Variants of a minibinder against an HTH hxlR-type domain-containing protein

Target, an HTH hxlR-type domain-containing protein from Pseudomonadota (possibly a single domain of it): MGVIHTLGVYGRLRHADIGRRMHGVTQRMLTRTLKQLERDGLVRRYDLVEMPPRVEYELTEMGTELLIRMIPLWTWVVEKSAEFRLSREEYDSRPVEKNSWQA

Starting design, a 94-residue minibinder: SSGEEEEREALKQARLEQLGLMLRLVLNVRRRFRERPSPRILKLLKKVLKALRQMYKNVVEIMGDNGTGSEEEFVAYVKKVMDEVAAEIAEAEN

Predicted complex (target, then binder):
Amino acid sequence: MGVIHTLGVYGRLRHADIGRRMHGVTQRMLTRTLKQLERDGLVRRYDLVEMPPRVEYELTEMGTELLIRMIPLWTWVVEKSAEFRLSREEYDSRPVEKNSWQA
Amino acid sequence: SSGEEEEREALKQARLEQLGLMLRLVLNVRRRFRERPSPRILKLLKKVLKALRQMYKNVVEIMGDNGTGSEEEFVAYVKKVMDEVAAEIAEAEN
Repeated sequence: MGVIHTLGVYGRLRHADIGRRMHGVTQRMLTRTLKQLERDGLVRRYDLVEMPPRVEYELTEMGTELLIRMIPLWTWVVEKSAEFRLSREEYDSRPVEKNSWQA
Repeated sequence: SSGEEEEREALKQARLEQLGLMLRLVLNVRRRFRERPSPRILKLLKKVLKALRQMYKNVVEIMGDNGTGSEEEFVAYVKKVMDEVAAEIAEAEN
């Protein structure tokens, strides 16, 4: 589950809150991704004038429209999981002649 | 076979999970609309409602008569939210 999904589900969040909701992402990776999404117009950054300073992120209208299209795509991928598994199993069961060294 | 029944149940649970995600997206856009109404956010609310309706249909289709009580209650709640949002859109256009 990515940054766009997280912001769509939870709304406007701080960097740390996004990170806590995403498994397996480093802070460096999250920062880079947020900058990229902001540059592409999918995420909006808010710099709140507070002490200490507070930065929050939320989806733009375009980011929300992207998420609307992503959810059905993910559903389709999940629904095809058995077909993916069968294809992978068929591929992995093919003879491997380049490993003739093996006993 | 038991493997096929487990896979069908997993697909149903995945669709239910995605319906919940779409519902949360709709609720977030609904909140933004209520806080700061505008033609742009209203148009977005229409788009997320349309997407929720399609996902609702997809869930009802796979669930059939085989939903648990809690699953049926959740789906009924989604229907209620869809109707509420539709009414709010209609009121905003009048």

The site is a mostly helical surface of the target. Its middle is largely nonpolar, made of Gly8, Val9, Thr64, Leu67, Ile68 and Ile71, with the acidic Glu61 and Glu65 to one side and Val78, Glu79, Ala82 and Arg85 farther along. The binder's first helix lays Leu21, Met22 and Leu25 in and around the middle, and its Glu7 and Arg15 form salt bridges with target Arg85 and Glu79, respectively. The second helix sets Leu44, Lys47 and Val48 against the target's stretch from Glu61 to Ile68.

All structures and outcomes here are computed rather than measured, with each effect judged by comparing how predicted interfaces score. Every step mutates the best design so far, called the incumbent, and its mutations carry forward only if the variant ranks better.

Step 1 makes R15N/L25Y in the starting design, and the variant ranks far worse. Asparagine lacks the charge and reach that let binder Arg15 pair with target Glu79, while tyrosine brings a hydroxyl to where Leu25 rests on target Gly8, Thr64 and Leu67. Either could be costly, but the variant cannot be placed reliably on the target, so its contacts are unknown.

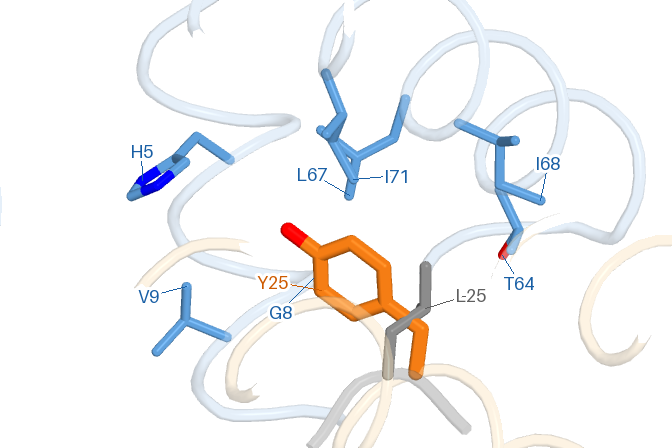
L25Y is shown with target Gly8, Thr64, Leu67 and Ile68, with the old side chain gray, the new one orange and target residues blue. The close-ups each come from a single predicted structure, whose polar contacts are dashed; only those that persist from model to model count as bonds in the text.

Step 2, R24M/R31E/R32N/K47D, is predicted to bind far more weakly. It removes four positive charges from the binder, including Arg24, which lies against target Val9, and Lys47, which pairs with target Glu65. No dependable complex emerges. Repulsion between the new Asp47 and that glutamate is plausible, though the four mutations cannot be separated.

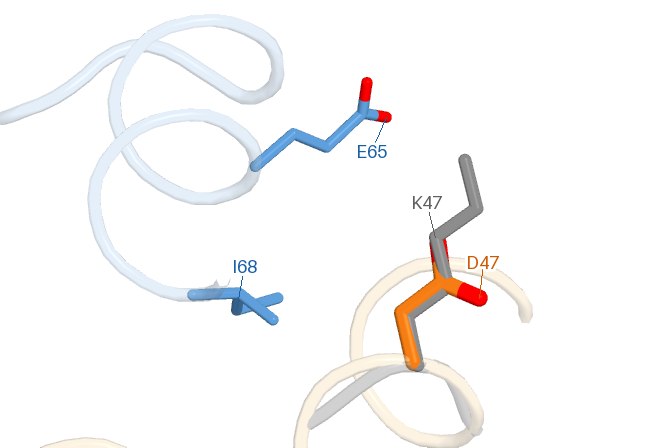
K47D is shown beside target Glu65 and Ile68, with the variant superimposed on the earlier design's pose.

With R15M/L25H in step 3, predicted affinity falls steeply. The binder again gives up its salt bridge to target Glu79, and a polar ring replaces the leucine that covers target Gly8 and Leu67. Both losses may matter, but the modelled placement is too uncertain to tell.

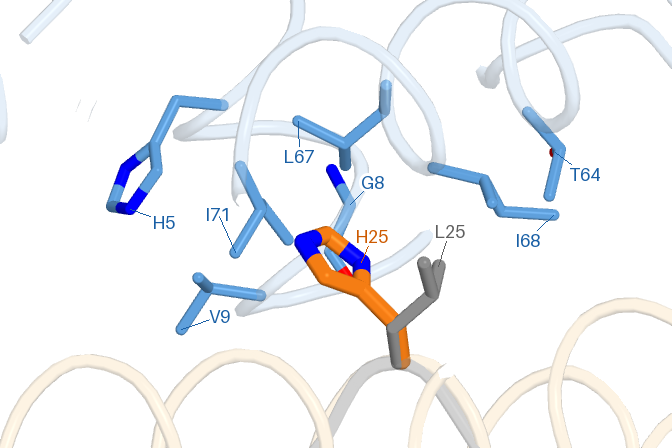
L25H is shown near target Gly8, Thr64 and Leu67, with the variant overlaid on the earlier design's pose.

Step 4 tries A14M/L25Q/R31L/K47R and ranks about the same, so the incumbent stays. In the binder, Met14 keeps alanine's contact with target Val78, Arg47 preserves the salt bridge to target Glu65, and position 31 has no lasting contact either way. Gln25 lies against target Gly8, Leu67 and Ile68 and hydrogen-bonds to the Gly8 backbone, while binder Asn28 loses its own bond to that residue. A flexible polar side chain thus seems tolerable at 25, perhaps because it finds a partner.

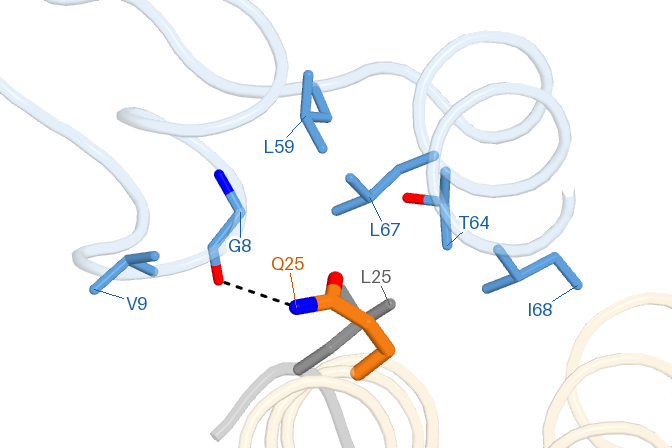
L25Q is shown among target Gly8, Val9, Thr64, Leu67 and Ile68.

Step 5 introduces V29H/L44D, which is expected to be a much weaker binder. Binder Val29 only grazes target Thr64, whereas Leu44 sits on both Thr64 and Glu61. The variant has no trustworthy docked arrangement, but aspartate at 44 would remove nonpolar surface and put a negative charge beside the target's glutamates.

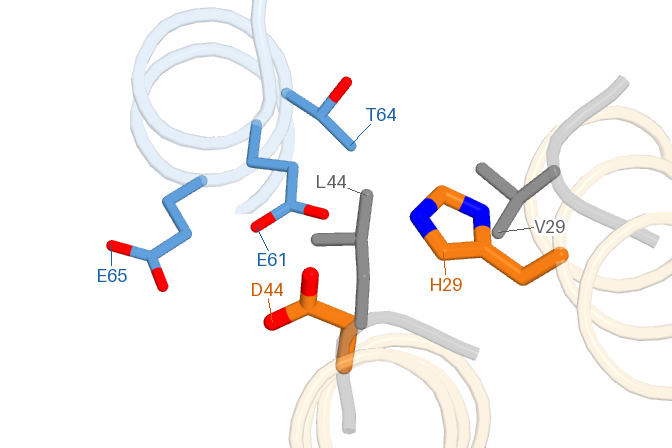
V29H and L44D are shown with target Glu61, Thr64 and Glu65.

In step 6, A14L/R32E leaves predicted affinity essentially unchanged and is not kept. Binder Leu14 reaches target Thr75 as well as Val78. Reversing the charge at binder position 32 trades one like-charge neighbour, target Arg44, for another, target Glu58, which may be why the swap brings no evident relief.

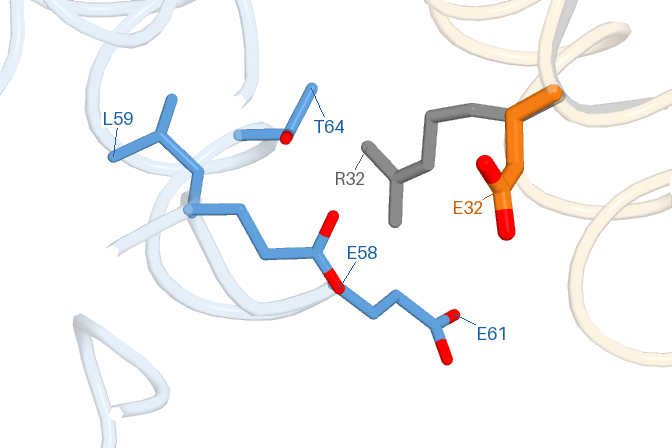
R32E is shown with target Glu58, Leu59, Glu61 and Thr64.

The pair L44T/V48Q, in step 7, ranks far worse. Binder Leu44 and Val48 together cover target Glu61, Thr64 and Ile68, and both become more polar. The likely cost is the hydrophobic face of the second helix, although there is no reliable complex in which to check this.

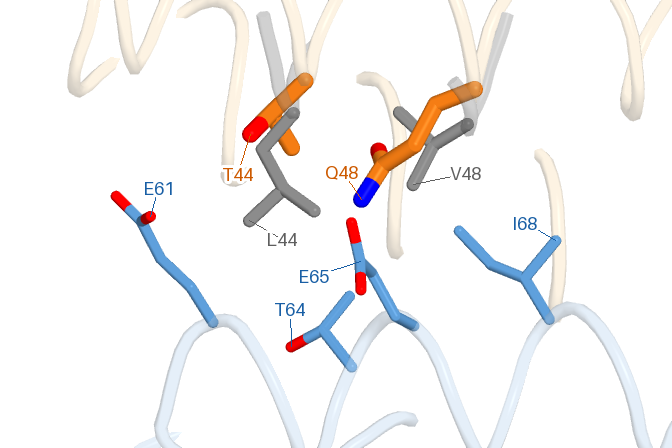
L44T and V48Q are shown against target Glu61, Thr64, Glu65 and Ile68.

Step 8 combines A14Y/L25H, and the design is predicted to bind much more weakly. Its position on the target is unresolved. Histidine has now replaced binder Leu25 in two poorly ranked variants, suggesting that a rigid polar ring suits the patch around target Leu67 badly. However, tyrosine in place of the small Ala14, next to target Val78, may also contribute.

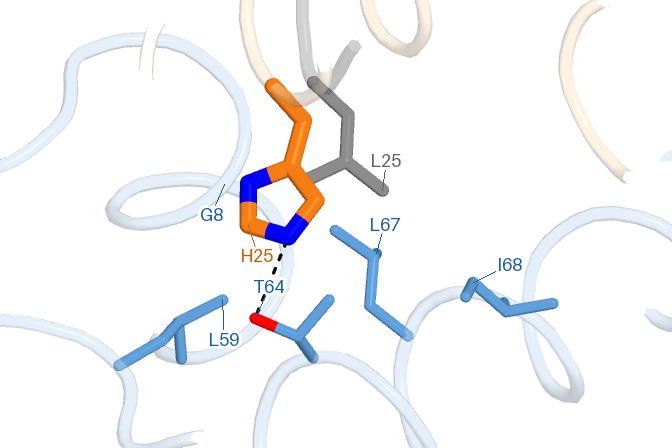
L25H is shown with target Gly8, Leu59, Thor64, Leu67 and Ile68.

Step 9, E7L/L44A, ranks worse. Leucine cannot keep binder Glu7's salt bridge to target Arg85, and alanine is probably too short to cover target Glu61 and Thr64 as Leu44 does. The prediction does not settle on a binding mode, so both explanations remain inferences.

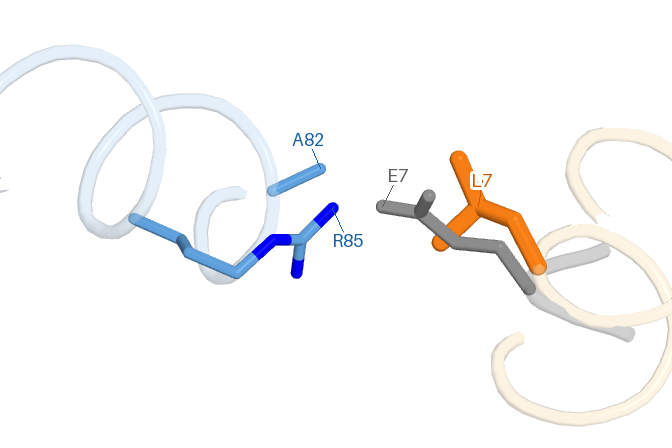
E7L is shown by target Ala82 and Arg85, with the variant superimposed on the earlier design's pose.

After L11Y/V48M in step 10, predicted affinity falls sharply. In the incumbent, Leu11 leans on target Glu79 and Val48 on target Ile68. Both replacements are larger and might crowd the helices apart, but the new contacts cannot be read with confidence.

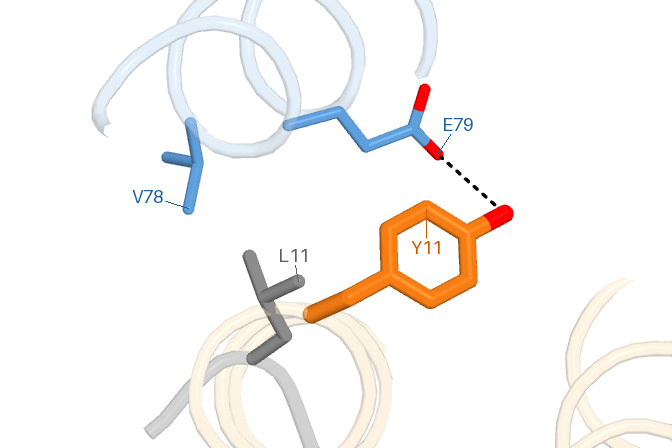
L11Y is shown next to target Val78 and Glu79.

Step 11 makes R32S/L44Y, giving what is expected to be a far weaker binder. Serine removes the binder's positive charge near target Arg44, and tyrosine puts a broad ring where leucine meets target Glu61 and Thor64. Again there is no credible placement. Acidic, polar, small and aromatic replacements of binder Leu44 have all accompanied losses, which points to a preference for leucine, though none is tested alone.

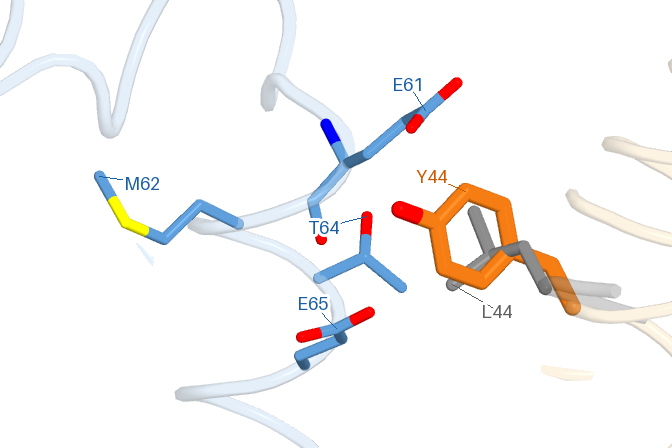
L44Y is shown with target Glu61, Met62, Thr64 and Glu65.

Step 12, L11K/Q18M, is predicted to bind more tightly and becomes the incumbent. Binder Gln18 only brushes target Ile71, Trp74 and Thr75, whereas Met18 settles against all three, as suits a flexible nonpolar side chain. Lys11 keeps leucine's contact with target Glu79 without forming a salt bridge, and elsewhere binder Arg40 gains one with target Glu61. Fuller packing at 18 is the likeliest explanation, but neither mutation is isolated.

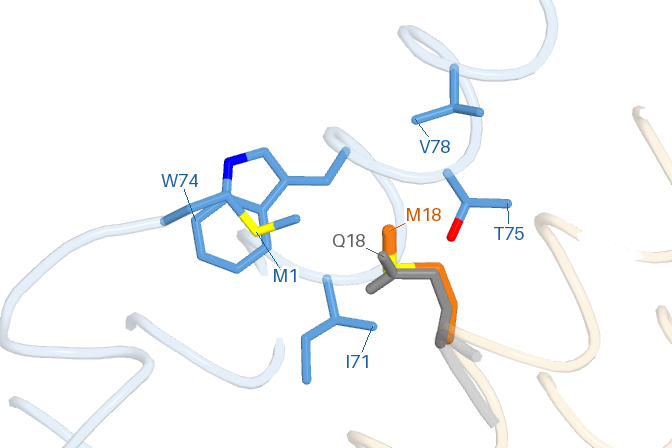
Q18M is shown with target Ile71, Trp74, Thr75 and Val78.

Step 13 adds R32H/I41T and ranks worse than this new incumbent. Binder Arg32, though still near target Arg44, now lies against target Glu58 and forms a salt bridge with it; the shorter histidine hardly reaches that glutamate. Thr41 loses isoleucine's faint contact with target Glu61, and binder Leu25 slips off target Gly8. A new hydrogen bond from binder Arg24 to the backbone of target Val9 apparently does not compensate.

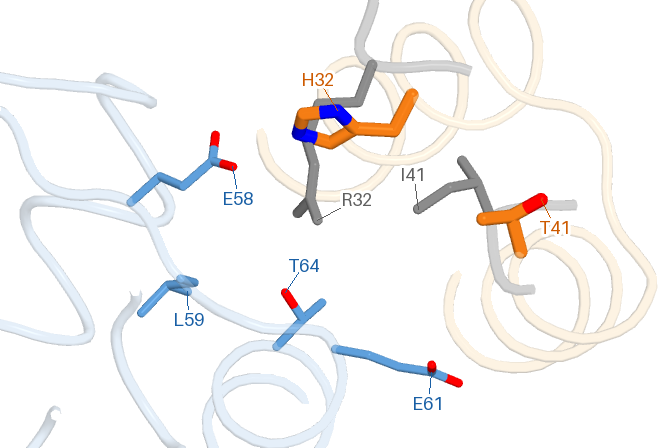
R32H and I41T are shown with target Glu58, Leu59, Glu61 and Thr64.

With R15M/R40E in step 14, predicted affinity falls a long way. The binder loses two salt bridges, from Arg15 to target Glu79 and from Arg40 to target Glu61. Met15 shifts onto target Thr75, and Glu40 makes no sustained contact. Although binder Glu7 regains its pairing with target Arg85, the result suggests that positive charge facing these glutamates is valuable.

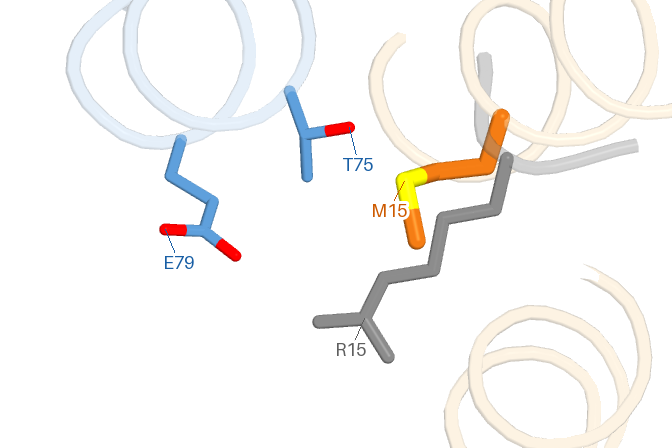
R15M is shown with target Thr75 and Glu79.

Step 15 tries E7A/K47M, which ranks better and is carried forward. Binder Glu7 only skims target Ala82 in the incumbent, so little seems lost when Ala7 makes no steady contact. Met47 gives up lysine's salt bridge to target Glu65 and instead lies along target Ile68 and Arg69. Binder Leu44 also spreads onto target Glu65 and Ile68, and Arg32 hydrogen-bonds to target Thr64, while some packing by the first helix is lost. Better nonpolar coverage around Ile68 may outweigh the salt bridge, though the gain belongs to the two mutations jointly.

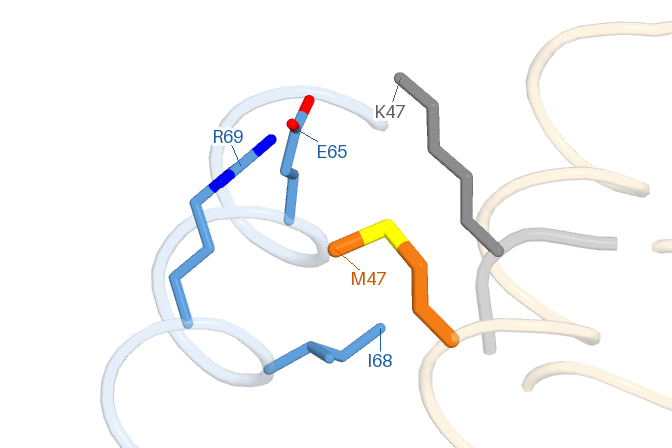
K47M is shown with target Glu65, Ile68 and Arg69.

Step 16 makes K11L/M18R/L25F/A51I; the variant is expected to be a stronger binder and replaces the incumbent. The restored Leu11 rests on target Glu79 and Ala82, where lysine had come to make only a glancing contact with Glu79. Binder Met18 had retained just target Trp74, while Arg18 spans Trp74, Thr75 and Val78 and hydrogen-bonds to Thr75, in keeping with its long stem and polar tip. Phe25 keeps leucine's contacts with target Gly8 and Leu67 and adds Thr64, Ile68 and Ile71. Ile51 exchanges alanine's contact with target Ile71 for Ile68 and Pro72. Binder Met47 and Met55 lose touch with target Arg69 and Thr75, respectively. Broader packing plausibly explains the gain, but no single mutation can be credited.

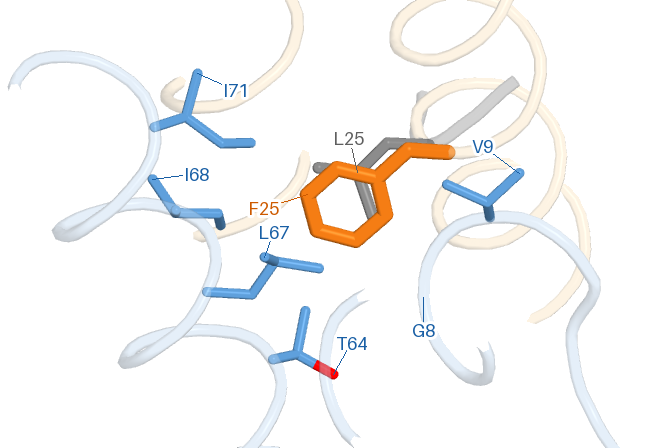
L25F is shown among target Gly8, Val9, Thr64, Leu67, Ile68 and Ile71.

The step 16 variant is the best overall. It differs from the start by E7A/Q18R/L25F/K47M/A51I, ranks far better than it, and has a confidently predicted interface.

Final design: SSGEEEAREALKQARLERLGLMLRFVLNVRRRFRERPSPRILKLLKMVLKILRQMYKNVVEIMGDNGTGSEEEFVAYVKKVMDEVAAEIAEAEN

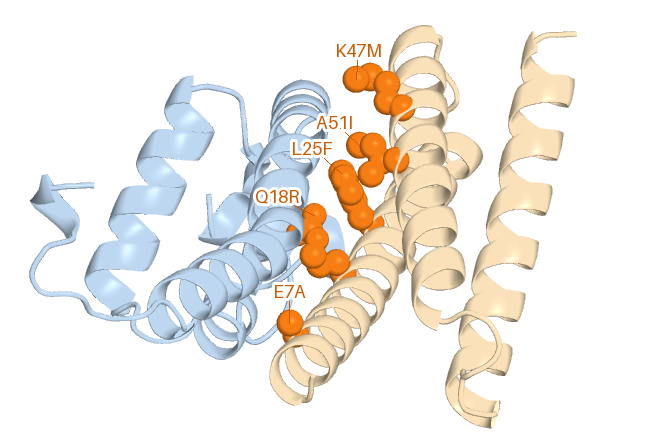
The whole final complex is shown with the target pale blue, the binder pale orange and the side chains that differ from the start as orange spheres.

The predictions favor a binder that covers the target's nonpolar middle with hydrophobic side chains: Leu21, Met22 and Phe25 from the first helix, and Leu44, Met47, Val48 and Ile51 from the second, gathered around target Ile68. Binder position 25 accepts leucine and apparently glutamine, but phenylalanine reaches the most surface. Position 18 seems to suit a long side chain, methionine or arginine, that can lie on target Trp74. Around this core, the favored designs keep Arg15 paired with target Glu79, Arg40 near target Glu61 and Glu65, and Arg32 within reach of target Glu58 or Thr64; in the final design, Asn28 bonds to the backbone of target Gly8 and Val9. Binder positions 7, 14 and 31 look more permissive.

Because mutations always come in groups, the warnings are inferences. The predictions disfavor replacing binder Arg15 or Leu44, putting histidine or tyrosine at 25, exchanging Val48 for glutamine or methionine, and placing acidic side chains at 40, 44 or 47, opposite the target's glutamates.